# An antibody Fv against a VapC family toxin

The target was a VapC family toxin from Thermoproteota, the toxic partner in a type II toxin-antitoxin system. The sequence used may represent one domain of the protein.

Target sequence: MFTVVEYPPSLKYVPEVIYPTKRDYALAIKWQVMLRKRGSPLPAVDLLIAAIAFNRGMELVTLDKHFEAVKQVEPQLRIVNRV

Starting antibody Fv: VH: QVQLVESGGGVVQPGGSLRLSCAASGFTFSGYYMHWVRQVPGKGLEWVAIIWLGENFEYYADSVQGRFTISRDNSKKTLFLRMNSLRAEDTAVYYCAKEEYGHYSFDYWGQGTLVTVSS VL: DIQMTQSPSTLSASVGDRVTITCRASQGVDNNLAWYQQKPGKAPKLLIYKASSLESGVPSRFSGSGSGTEFTLTITSLQPEDFATYYCQQYYDFYTFGQGTKVEIK

Here is the predicted structure of the unmutated complex.
């Protein structure tokens, strides 16, 4: 399982702890409600990661195909399929 | 051309109710997050509520939680704000606003509708 | 909530001047910061998003800079039509506006 949230250009890699906002949690909960109605729920942590990326205008970089289900309820989520 | 037109403002007594409408045109209404933002005359701006994609997925500022309801009718391209238990501090011009995909700021605003709560 | 504080509250300047308005966030908001212009009796108009990106149709004399907790809006050659009130707004965690800066033409 390898999922990365990226800013576009980067000069140096610096490890940081990312803290979700109230808005990230709220959106992830709303997405899970919608996804459950469609029969394709995701793990809560994965939805939170996707919500963080979306709310901050970042790209979700992953090879996990289950994130494509989020685009059914949030078509503008940017997913890049690479390592 | 994106256009947002609010209506339904007026004068109401404390404890009263009003329903605001915002007619949208010039974009795919159902694909965008919509907001209400208010401004006390002569003062600053306060965000009120968001409605996400899909039916009735919404979130509110603490100041209005439990009293206001944001909703949308995608077939009529209309955003609503039902305001109950109105208070004097709810007196403001109410704007509807469109959130721009990709950078999440408010790129288009209506001209606003005035709500006055007076005893 | 994240509080946004602008300075100055009011600013007087002449046509052609360089004008600088600052905005401080009570906690880090990365680059999730927008600037709006509002003229009397009108709705706000988006100028800058992501702290420094110019919205389409906005004159290049407007620019934004900063990240984290400190942000600046600059007008490099003030024009008569720039008389307005300017608001910063964070969208890092929901939405909060600064109290506004009124720019008056001398």
């Amino acid at each position: 399982m390898f999922t990365v949230v990226e800013y576009p250009p980067s000069l140096k890699y610096v490890p940081e702890v990312i803290y979700p906002t109230k808005r990230d949690y709220a959106l992830a909960i709303k997405w899970q409600v919608m996804l459950r109605k469609r029969g394709s729920p995701l793990p809560a942590v994965d939805l939170l990661i996707a919500a963080i990326a979306f709310n901050r205008g970042m790209e979700l970089v992953t090879l996990d195909k289950h994130f494509e289900a989020v685009k059914q309820v949030e078509p503008q989520l940017r997913i890049v399929n690479r390592v | 051309q994106v256009q947002l037109v609010e209506s339904g403002g007026g004068v109401v007594q404390p404890g009263g109710s009003l329903r605001l409408s915002c007619a949208a045109s010039g974009f795919t209404f159902s694909g965008y997050y919509m907001h209400w933002v208010r401004q006390v005359p002569g003062k600053g701006l306060e965000w009120v509520a968001i409605i996400w994609l899909g039916e009735n997925f919404e979130y509110y500022a603490d100041s209005v939680q439990g009293r206001f309801t944001i909703s949308r009718d995608n077939s009529k391209k209309t955003l609503f704000l039902r305001m109950n238990s109105l208070r004097a501090e709810d007196t403001a011009v109410y704007y509807c606003a469109k959130e721009e995909y990709g950078h999440y700021s408010f790129d288009y605003w209506g001209q606003g509708t005035l709500v006055t709560v007076s005893s | 909530d994240i509080q946004m504080t602008q300075s100055p509250s009011t600013l007087s300047a002449s046509v052609g001047d360089r004008v600088t308005i600052t905005c401080r966030a009570s906690q880090g908001v990365d680059n999730n910061l927008a600037w709006y212009q509002q003229k009397p009796g009108k709705a706000p108009k988006l100028l800058i998003y992501k702290a420094s990106s110019l919205e389409s149709g906005v004159p290049s004399r407007f620019s934004g800079s900063g990240s984290g907790t400190e942000f600046t809006l600059t007008i490099t050659s003030l024009q008569p039509e720039d008389f307005a009130t300017y608001y910063c707004q964070q969208y890092y965690d929901f939405y909060t506006f600064g109290q506004g800066t009124k720019v008056e033409i001398k």

The site comprised a helical stretch from Lys22 to Lys37, a second around Phe54, Asn55 and Arg56, and nearby loop residues including Thr21, Glu74 and Gln76. Below, binder residues are marked HC (heavy chain) or LC (light chain), and unmarked residues belong to the target. Numbering runs sequentially along each chain and follows no antibody scheme.

All structures were modelled, and their effects on binding were computed rather than measured. Each design was built from and compared with the template, the best design up to that point.

## HC p.Tyr33Arg

HC Tyr33, in CDR-H1, rested against Phe54 and hydrogen-bonded to Glu74. With arginine in its place, the design ranked far worse, and no reliable binding pose emerged. Although arginine can pair with glutamate, it was probably a poor substitute for a ring that both packed and positioned a hydroxyl.

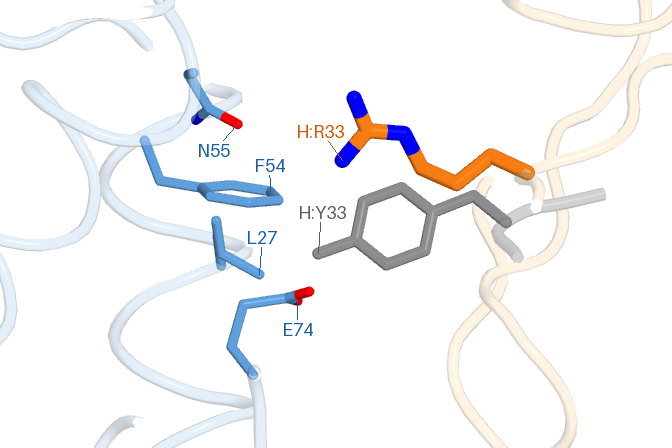
HC p.Tyr33Arg near Leu27, Phe54, Asn55 and Glu74, with the old side chain in gray, the new one in orange and target residues in blue. The close-ups each come from a single predicted structure, whose polar contacts are dashed; the discussion ignores those that don't recur across predictions.

## HC p.Leu53Val and LC p.Tyr95Trp

HC Leu53, in CDR-H2, grazed Met34, Val73, Glu74 and Pro75, while LC Tyr95, in CDR-L3, hydrogen-bonded to Arg23. Together, the mutations were predicted to impair binding severely, and the complex could not be modelled with confidence. Tryptophan's extra bulk and missing hydroxyl may have disturbed recognition of Arg23, but the two effects could not be separated.

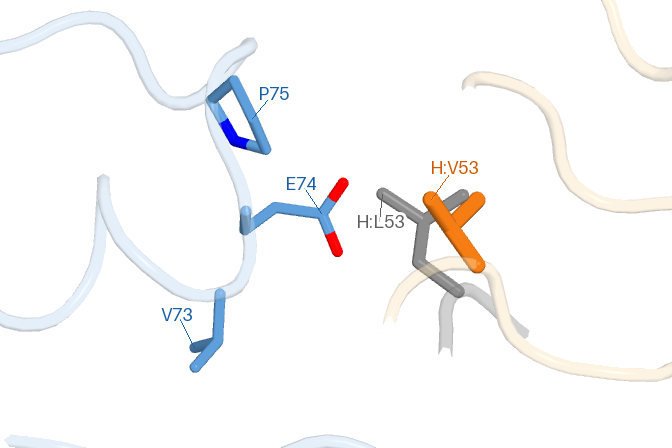
HC p.Leu53Val, laid onto the template's pose, near Val73, Glu74 and Pro75.

## LC p.Asn32Ser

LC Asn32, in CDR-L1, only brushed Arg56. Shortening it to serine left predicted affinity essentially unchanged, and the template was retained. The serine made no consistent target contact, and HC Tyr104 no longer packed against Asn55. This peripheral amide apparently contributed little.

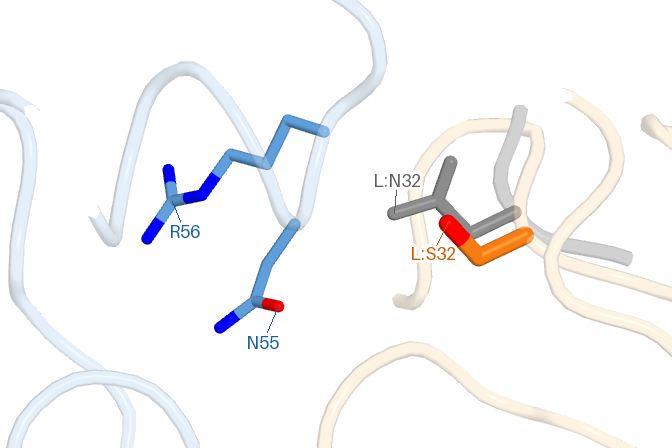
LC p.Asn32Ser beside Asn55 and Arg56.

## HC p.Phe57His

HC Phe57, in CDR-H2, lay against Lys30, Val33 and Met34. Predicted affinity fell sharply with histidine, and no dependable pose was found. Those two nonpolar residues and the hydrocarbon stem of the lysine form a greasy patch, which probably suited a polar imidazole poorly.

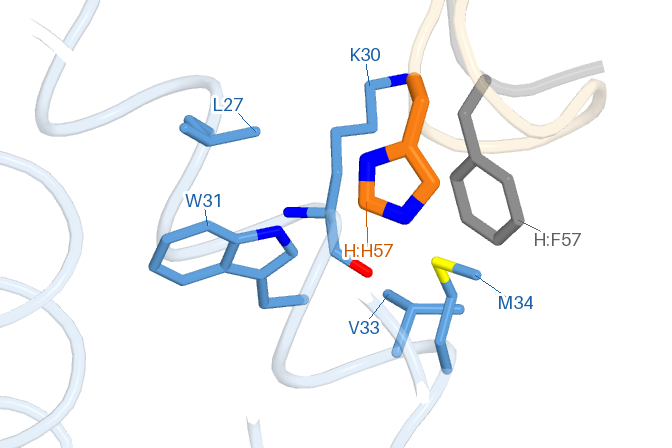
HC p.Phe57His, laid onto the template's pose, near Leu27, Lys30, Trp31, Val33 and Met34.

## HC p.Tyr104His

HC Tyr104, in CDR-H3, hydrogen-bonded to the Phe54 backbone and packed against Phe54, Asn55 and Gly57. The histidine design ranked better and became the template. It preserved the hydrogen bond and the packing on Phe54 and Asn55, giving up Gly57, while LC Tyr95 gained packing against Arg23. The smaller ring may have fitted this polar spot more comfortably while still supplying a donor.

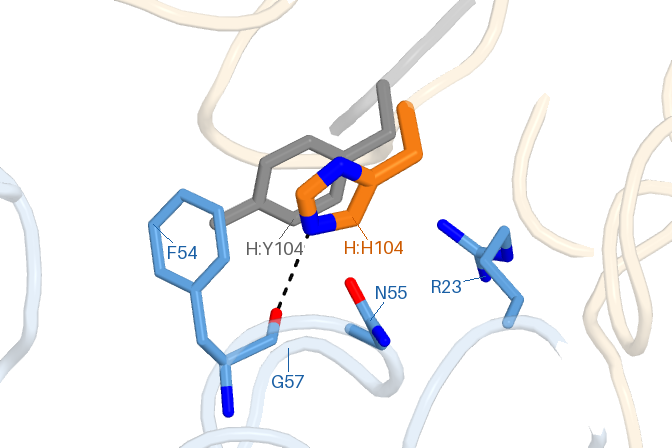
HC p.Tyr104His with Arg23, Phe54, Asn55 and Gly57.

## HC p.Tyr33Asp

Aspartate replaced HC Tyr33, the partner of Phe54 and Glu74. This was predicted to weaken binding. HC Asp33 held no steady contact, and LC Tyr95 lost its packing on Arg23. New hydrogen bonds (HC Leu53 backbone to Lys30, HC His104 to Arg23) and a salt bridge (HC Glu55 to Lys37) did not compensate. As with arginine, loss of the phenolic ring was the likely problem, perhaps compounded here by repulsion from Glu74.

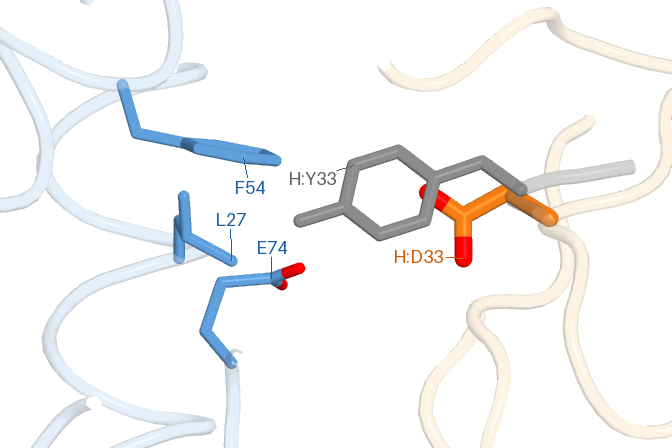
HC p.Tyr33Asp near Leu27, Phe54 and Glu74.

## LC p.Phe94Asp

LC Phe94, in CDR-L3, packed against Lys22 and Arg23. Aspartate was predicted to diminish binding greatly. It made only glancing contact with Arg23; LC Asp1 and LC Asp93 lost their polar links to Lys22, and HC Phe57 came away from Val33. Despite their positive charges, the two target residues seemed to favor a broad nonpolar face against their long stems at this position.

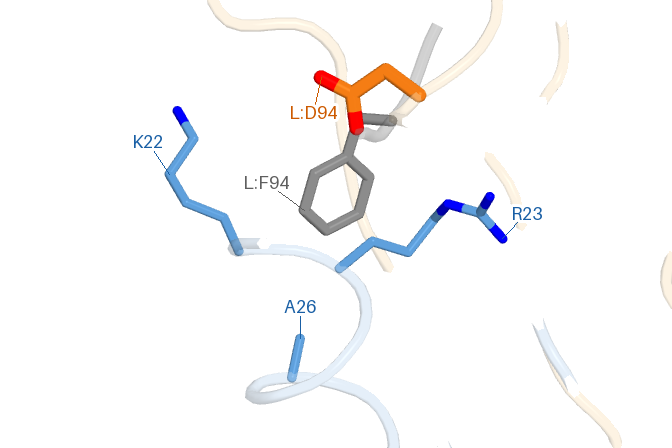
LC p.Phe94Asp beside Lys22, Arg23 and Ala26.

## HC p.Tyr101Gly

HC Tyr101, in CDR-H3, leaned on Gln76. With glycine there, the design ranked about level with the template, which stayed in place. Glycine merely skimmed Phe54 and Gln76, but the HC Gly31 backbone gained a hydrogen bond to Gln76. The ring seemed dispensable, possibly because that bond offset its loss.

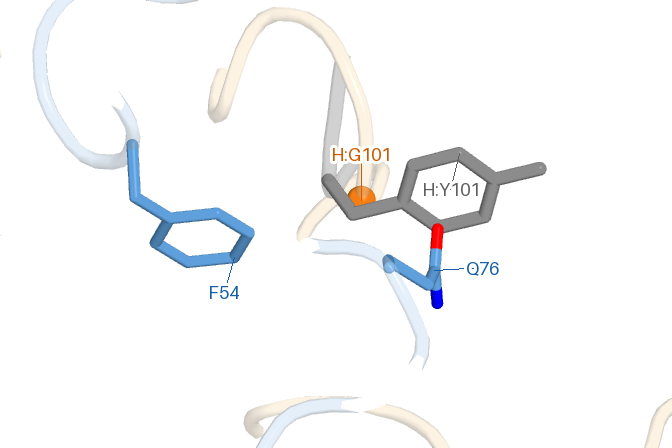
HC p.Tyr101Gly with Phe54 and Gln76.

## HC p.Tyr33Asn and HC p.His104Tyr

This design changed both HC Tyr33, which engaged Phe54 and Glu74, and HC His104, which bonded to the Phe54 backbone and packed on Phe54 and Asn55. It ranked far worse. HC Asn33 found no lasting contact, HC Tyr104 shifted to pack on Arg23 and hydrogen-bond to Asn55, and HC Trp52 lost Leu27. Both mutated positions thus let go of Phe54, a plausible cause, although their shares were unresolved.

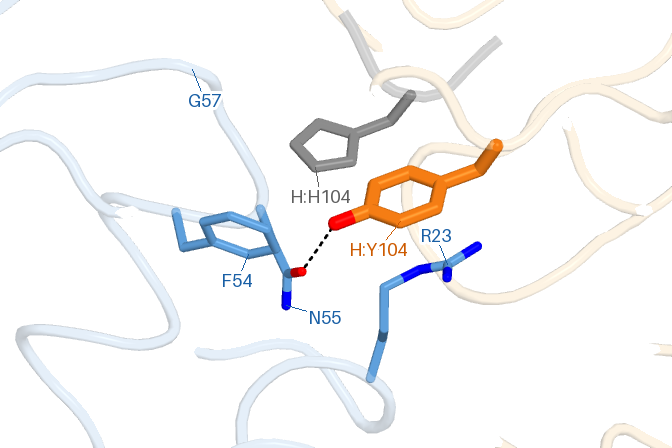
HC p.His104Tyr with Arg23, Phe54, Asn55 and Gly57.

## HC p.Tyr101Asn

Asparagine took the place of HC Tyr101 and its ring against Gln76. Predicted affinity fell. Yet the asparagine still packed on Gln76, and LC Lys50 gained a hydrogen bond to the Arg56 backbone. The contacts did not explain why asparagine fared worse when glycine had been tolerated.

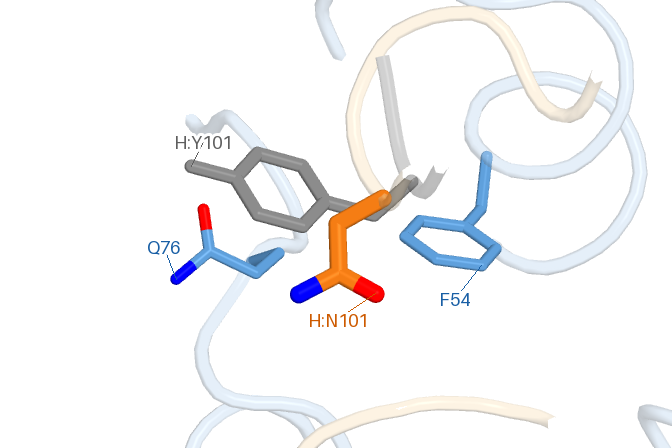
HC p.Tyr101Asn with Phe54 and Gln76.

## HC p.Phe57Met and HC p.Gly102Val

HC Phe57 covered Lys30, Val33 and Met34, whereas HC Gly102, in CDR-H3, scarcely reached Gly57 of the target. The pair of mutations was predicted to boost binding, and both entered the template.

HC Met57 packed on Lys30 and Met34, and HC Val102 remained at the fringe of Gly57. Hydrogen bonds were gained from the HC Asn56 backbone to Lys30, from LC Lys50 to the Arg56 backbone, and from the LC Tyr92 backbone to Arg23, the last also seen in the starting design. Methionine, unlike histidine, kept position 57 nonpolar, and valine may have stiffened its loop, but neither could be credited alone.

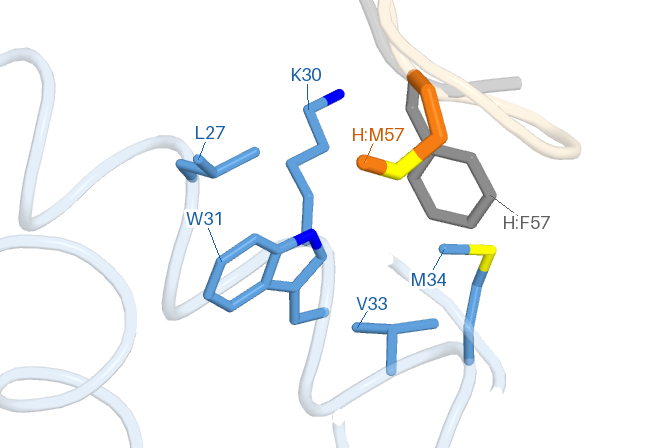
HC p.Phe57Met near Leu27, Lys30, Trp31, Val33 and Met34.

## HC p.Tyr101Asp and HC p.His104Tyr

In the template, HC Tyr101 touched Gln76, and HC His104 held Phe54 and Asn55. Mutating both was predicted to weaken binding drastically and yielded no trustworthy pose. Tyrosine had already ranked below histidine at 104, and aspartate resembles the unfavorable asparagine at 101, so either or both could have contributed.

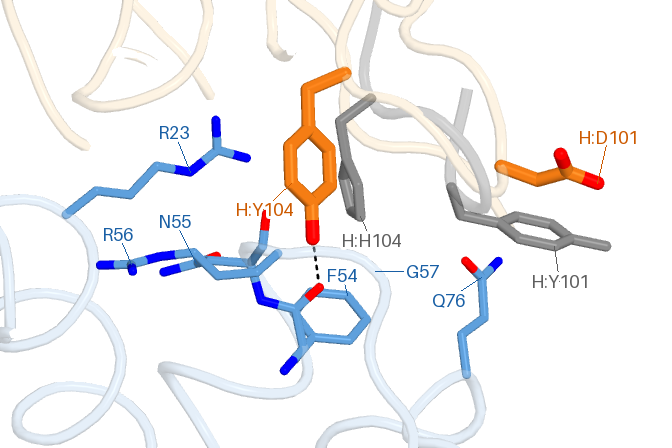
HC p.His104Tyr and HC p.Tyr101Asp with Arg23, Phe54, Asn55, Arg56, Gly57 and Gln76.

## LC p.Tyr91Leu

LC Tyr91, in CDR-L3, hydrogen-bonded to Arg23 through its own backbone. Leucine brought a steep fall in predicted affinity. That bond survived, but HC His104 lost its packing and hydrogen bond with Phe54, both taken over by HC Tyr101, and LC Lys50 released Arg56. The tyrosine ring may therefore have supported the arrangement of neighboring loops.

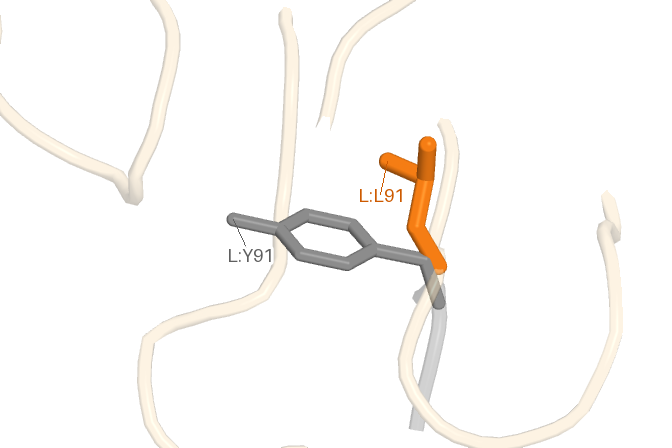
LC p.Tyr91Leu, with no target residue close enough to be drawn.

## LC p.Tyr92Phe

LC Tyr92, in CDR-L3, packed against Thr21 and Arg56, and its backbone bonded to Arg23. Removing the hydroxyl made no appreciable difference to predicted binding, so the template kept tyrosine. Phenylalanine reproduced all these contacts, suggesting that the ring and backbone did the work.

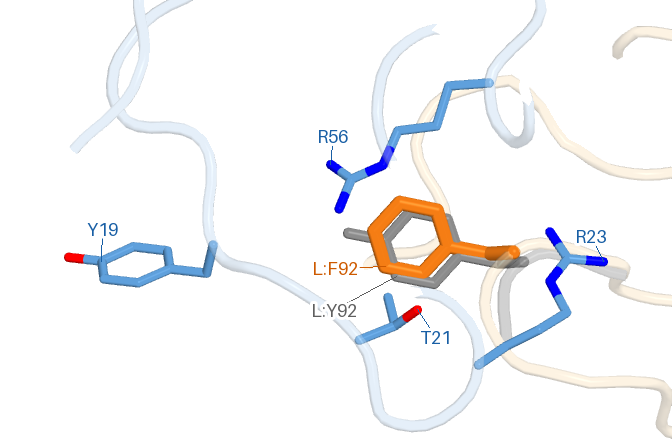
LC p.Tyr92Phe with Tyr19, Thr21, Arg23 and Arg56.

## LC p.Tyr91Arg

Arginine was substituted for LC Tyr91, whose backbone bonded to Arg23. The design ranked worse. It kept that bond and added one to the Asn55 backbone, but placed a positive charge near Arg23, while LC Lys50 and LC Tyr92 both lost Arg56. Repulsion may have contributed, though the larger penalty with neutral leucine pointed to loss of the ring as the shared cause.

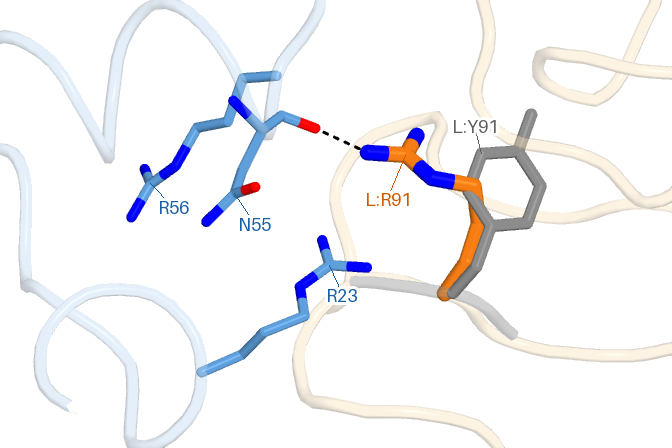
LC p.Tyr91Arg with Arg23, Asn55 and Arg56.

## HC p.Tyr101Trp and LC p.Asp93Asn

HC Tyr101 lay on Gln76. LC Asp93, in CDR-L3, packed against Thr21 and Lys22 and hydrogen-bonded to the backbones of Lys22 and Arg23. The double mutation was predicted to impair binding heavily. Tryptophan reached Arg78 as well as Gln76, but LC Asn93 retained only the Thr21 and Arg23 contacts. The LC Asp1 salt bridge to Lys22 and LC Tyr95 packing on Arg23 also vanished. A carboxylate probably suited the backbone NH groups better than an amide, though a cost from tryptophan could not be excluded.

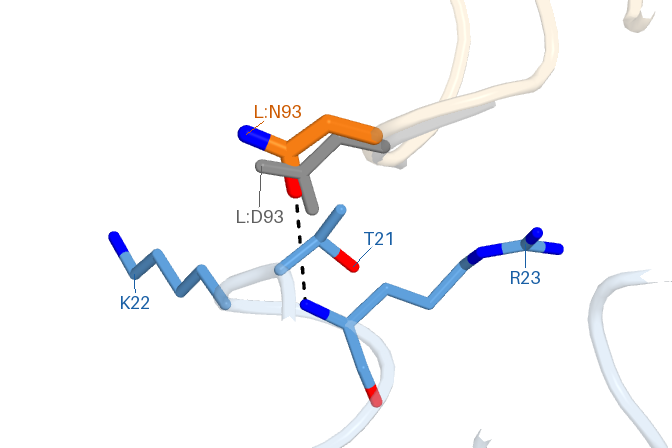
LC p.Asp93Asn with Thr21, Lys22 and Arg23.

## HC p.Trp52Met and HC p.Tyr59Ser

In CDR-H2, HC Trp52 spanned Ala26, Leu27 and Lys30, and HC Tyr59 rested on Ala26. With both replaced, the design ranked far worse. Methionine packed only on Lys30, which serine just grazed, and the backbone hydrogen bonds from HC Asn56 to Lys30 and LC Tyr92 to Arg23 disappeared. Uncovering Ala26 and Leu27 was the likely cost, though it could not be divided between the mutations.

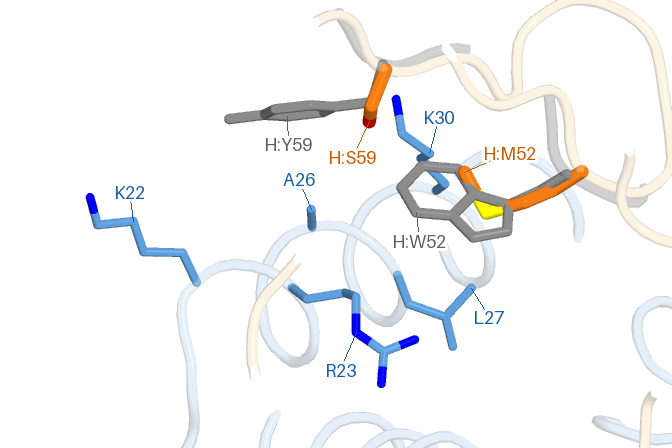
HC p.Trp52Met and HC p.Tyr59Ser with Lys22, Arg23, Ala26, Leu27 and Lys30.

## The resulting design and the preferences of the site

The best design carried HC p.Tyr104His, HC p.Phe57Met and HC p.Gly102Val. It ranked far better than the starting Fv, and its interface was modelled with confidence.

Final sequence: VH: QVQLVESGGGVVQPGGSLRLSCAASGFTFSGYYMHWVRQVPGKGLEWVAIIWLGENMEYYADSVQGRFTISRDNSKKTLFLRMNSLRAEDTAVYYCAKEEYVHHSFDYWGQGTLVTVSS VL: DIQMTQSPSTLSASVGDRVTITCRASQGVDNNLAWYQQKPGKAPKLLIYKASSLESGVPSRFSGSGSGTEFTLTITSLQPEDFATYYCQQYYDFYTFGQGTKVEIK

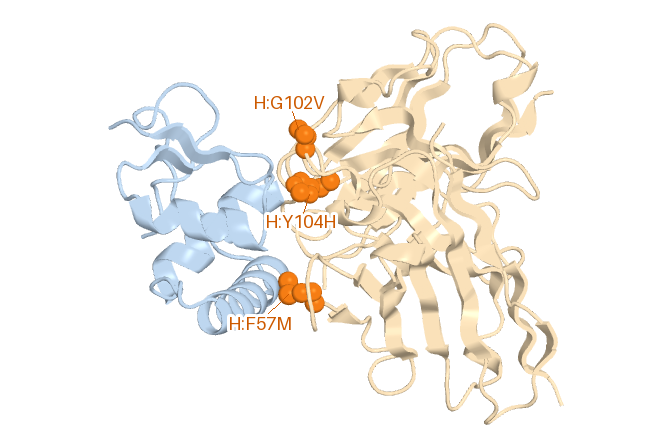
The whole final complex, with the target in pale blue, the binder in pale orange and side chains that differ from the start as orange spheres.

The predictions favored nonpolar cover along the helix from Ala26 to Met34, supplied by aromatic HC Trp52 and HC Tyr59 and by methionine at HC 57, the last tested only alongside HC Val102. Around Phe54, they favored rings that also hydrogen-bond: tyrosine at HC 33, reaching Glu74, and histidine at HC 104, reaching the Phe54 backbone.

From Thr21 to Arg23, the preferred CDR-L3 offered a supporting tyrosine at LC 91, aromatic rings at LC 92 and LC 94 and, on evidence from paired mutations, aspartate at LC 93 and tyrosine at LC 95. There was some latitude elsewhere, with serine tolerated at LC 32, phenylalanine at LC 92 and glycine at HC 101.

The predictions argued against histidine at HC 57, asparagine at HC 101, and leucine or arginine at LC 91. They also disfavored trading the rings of HC Tyr33 or LC Phe94 for charged side chains, even where an opposite charge lay close by on the target.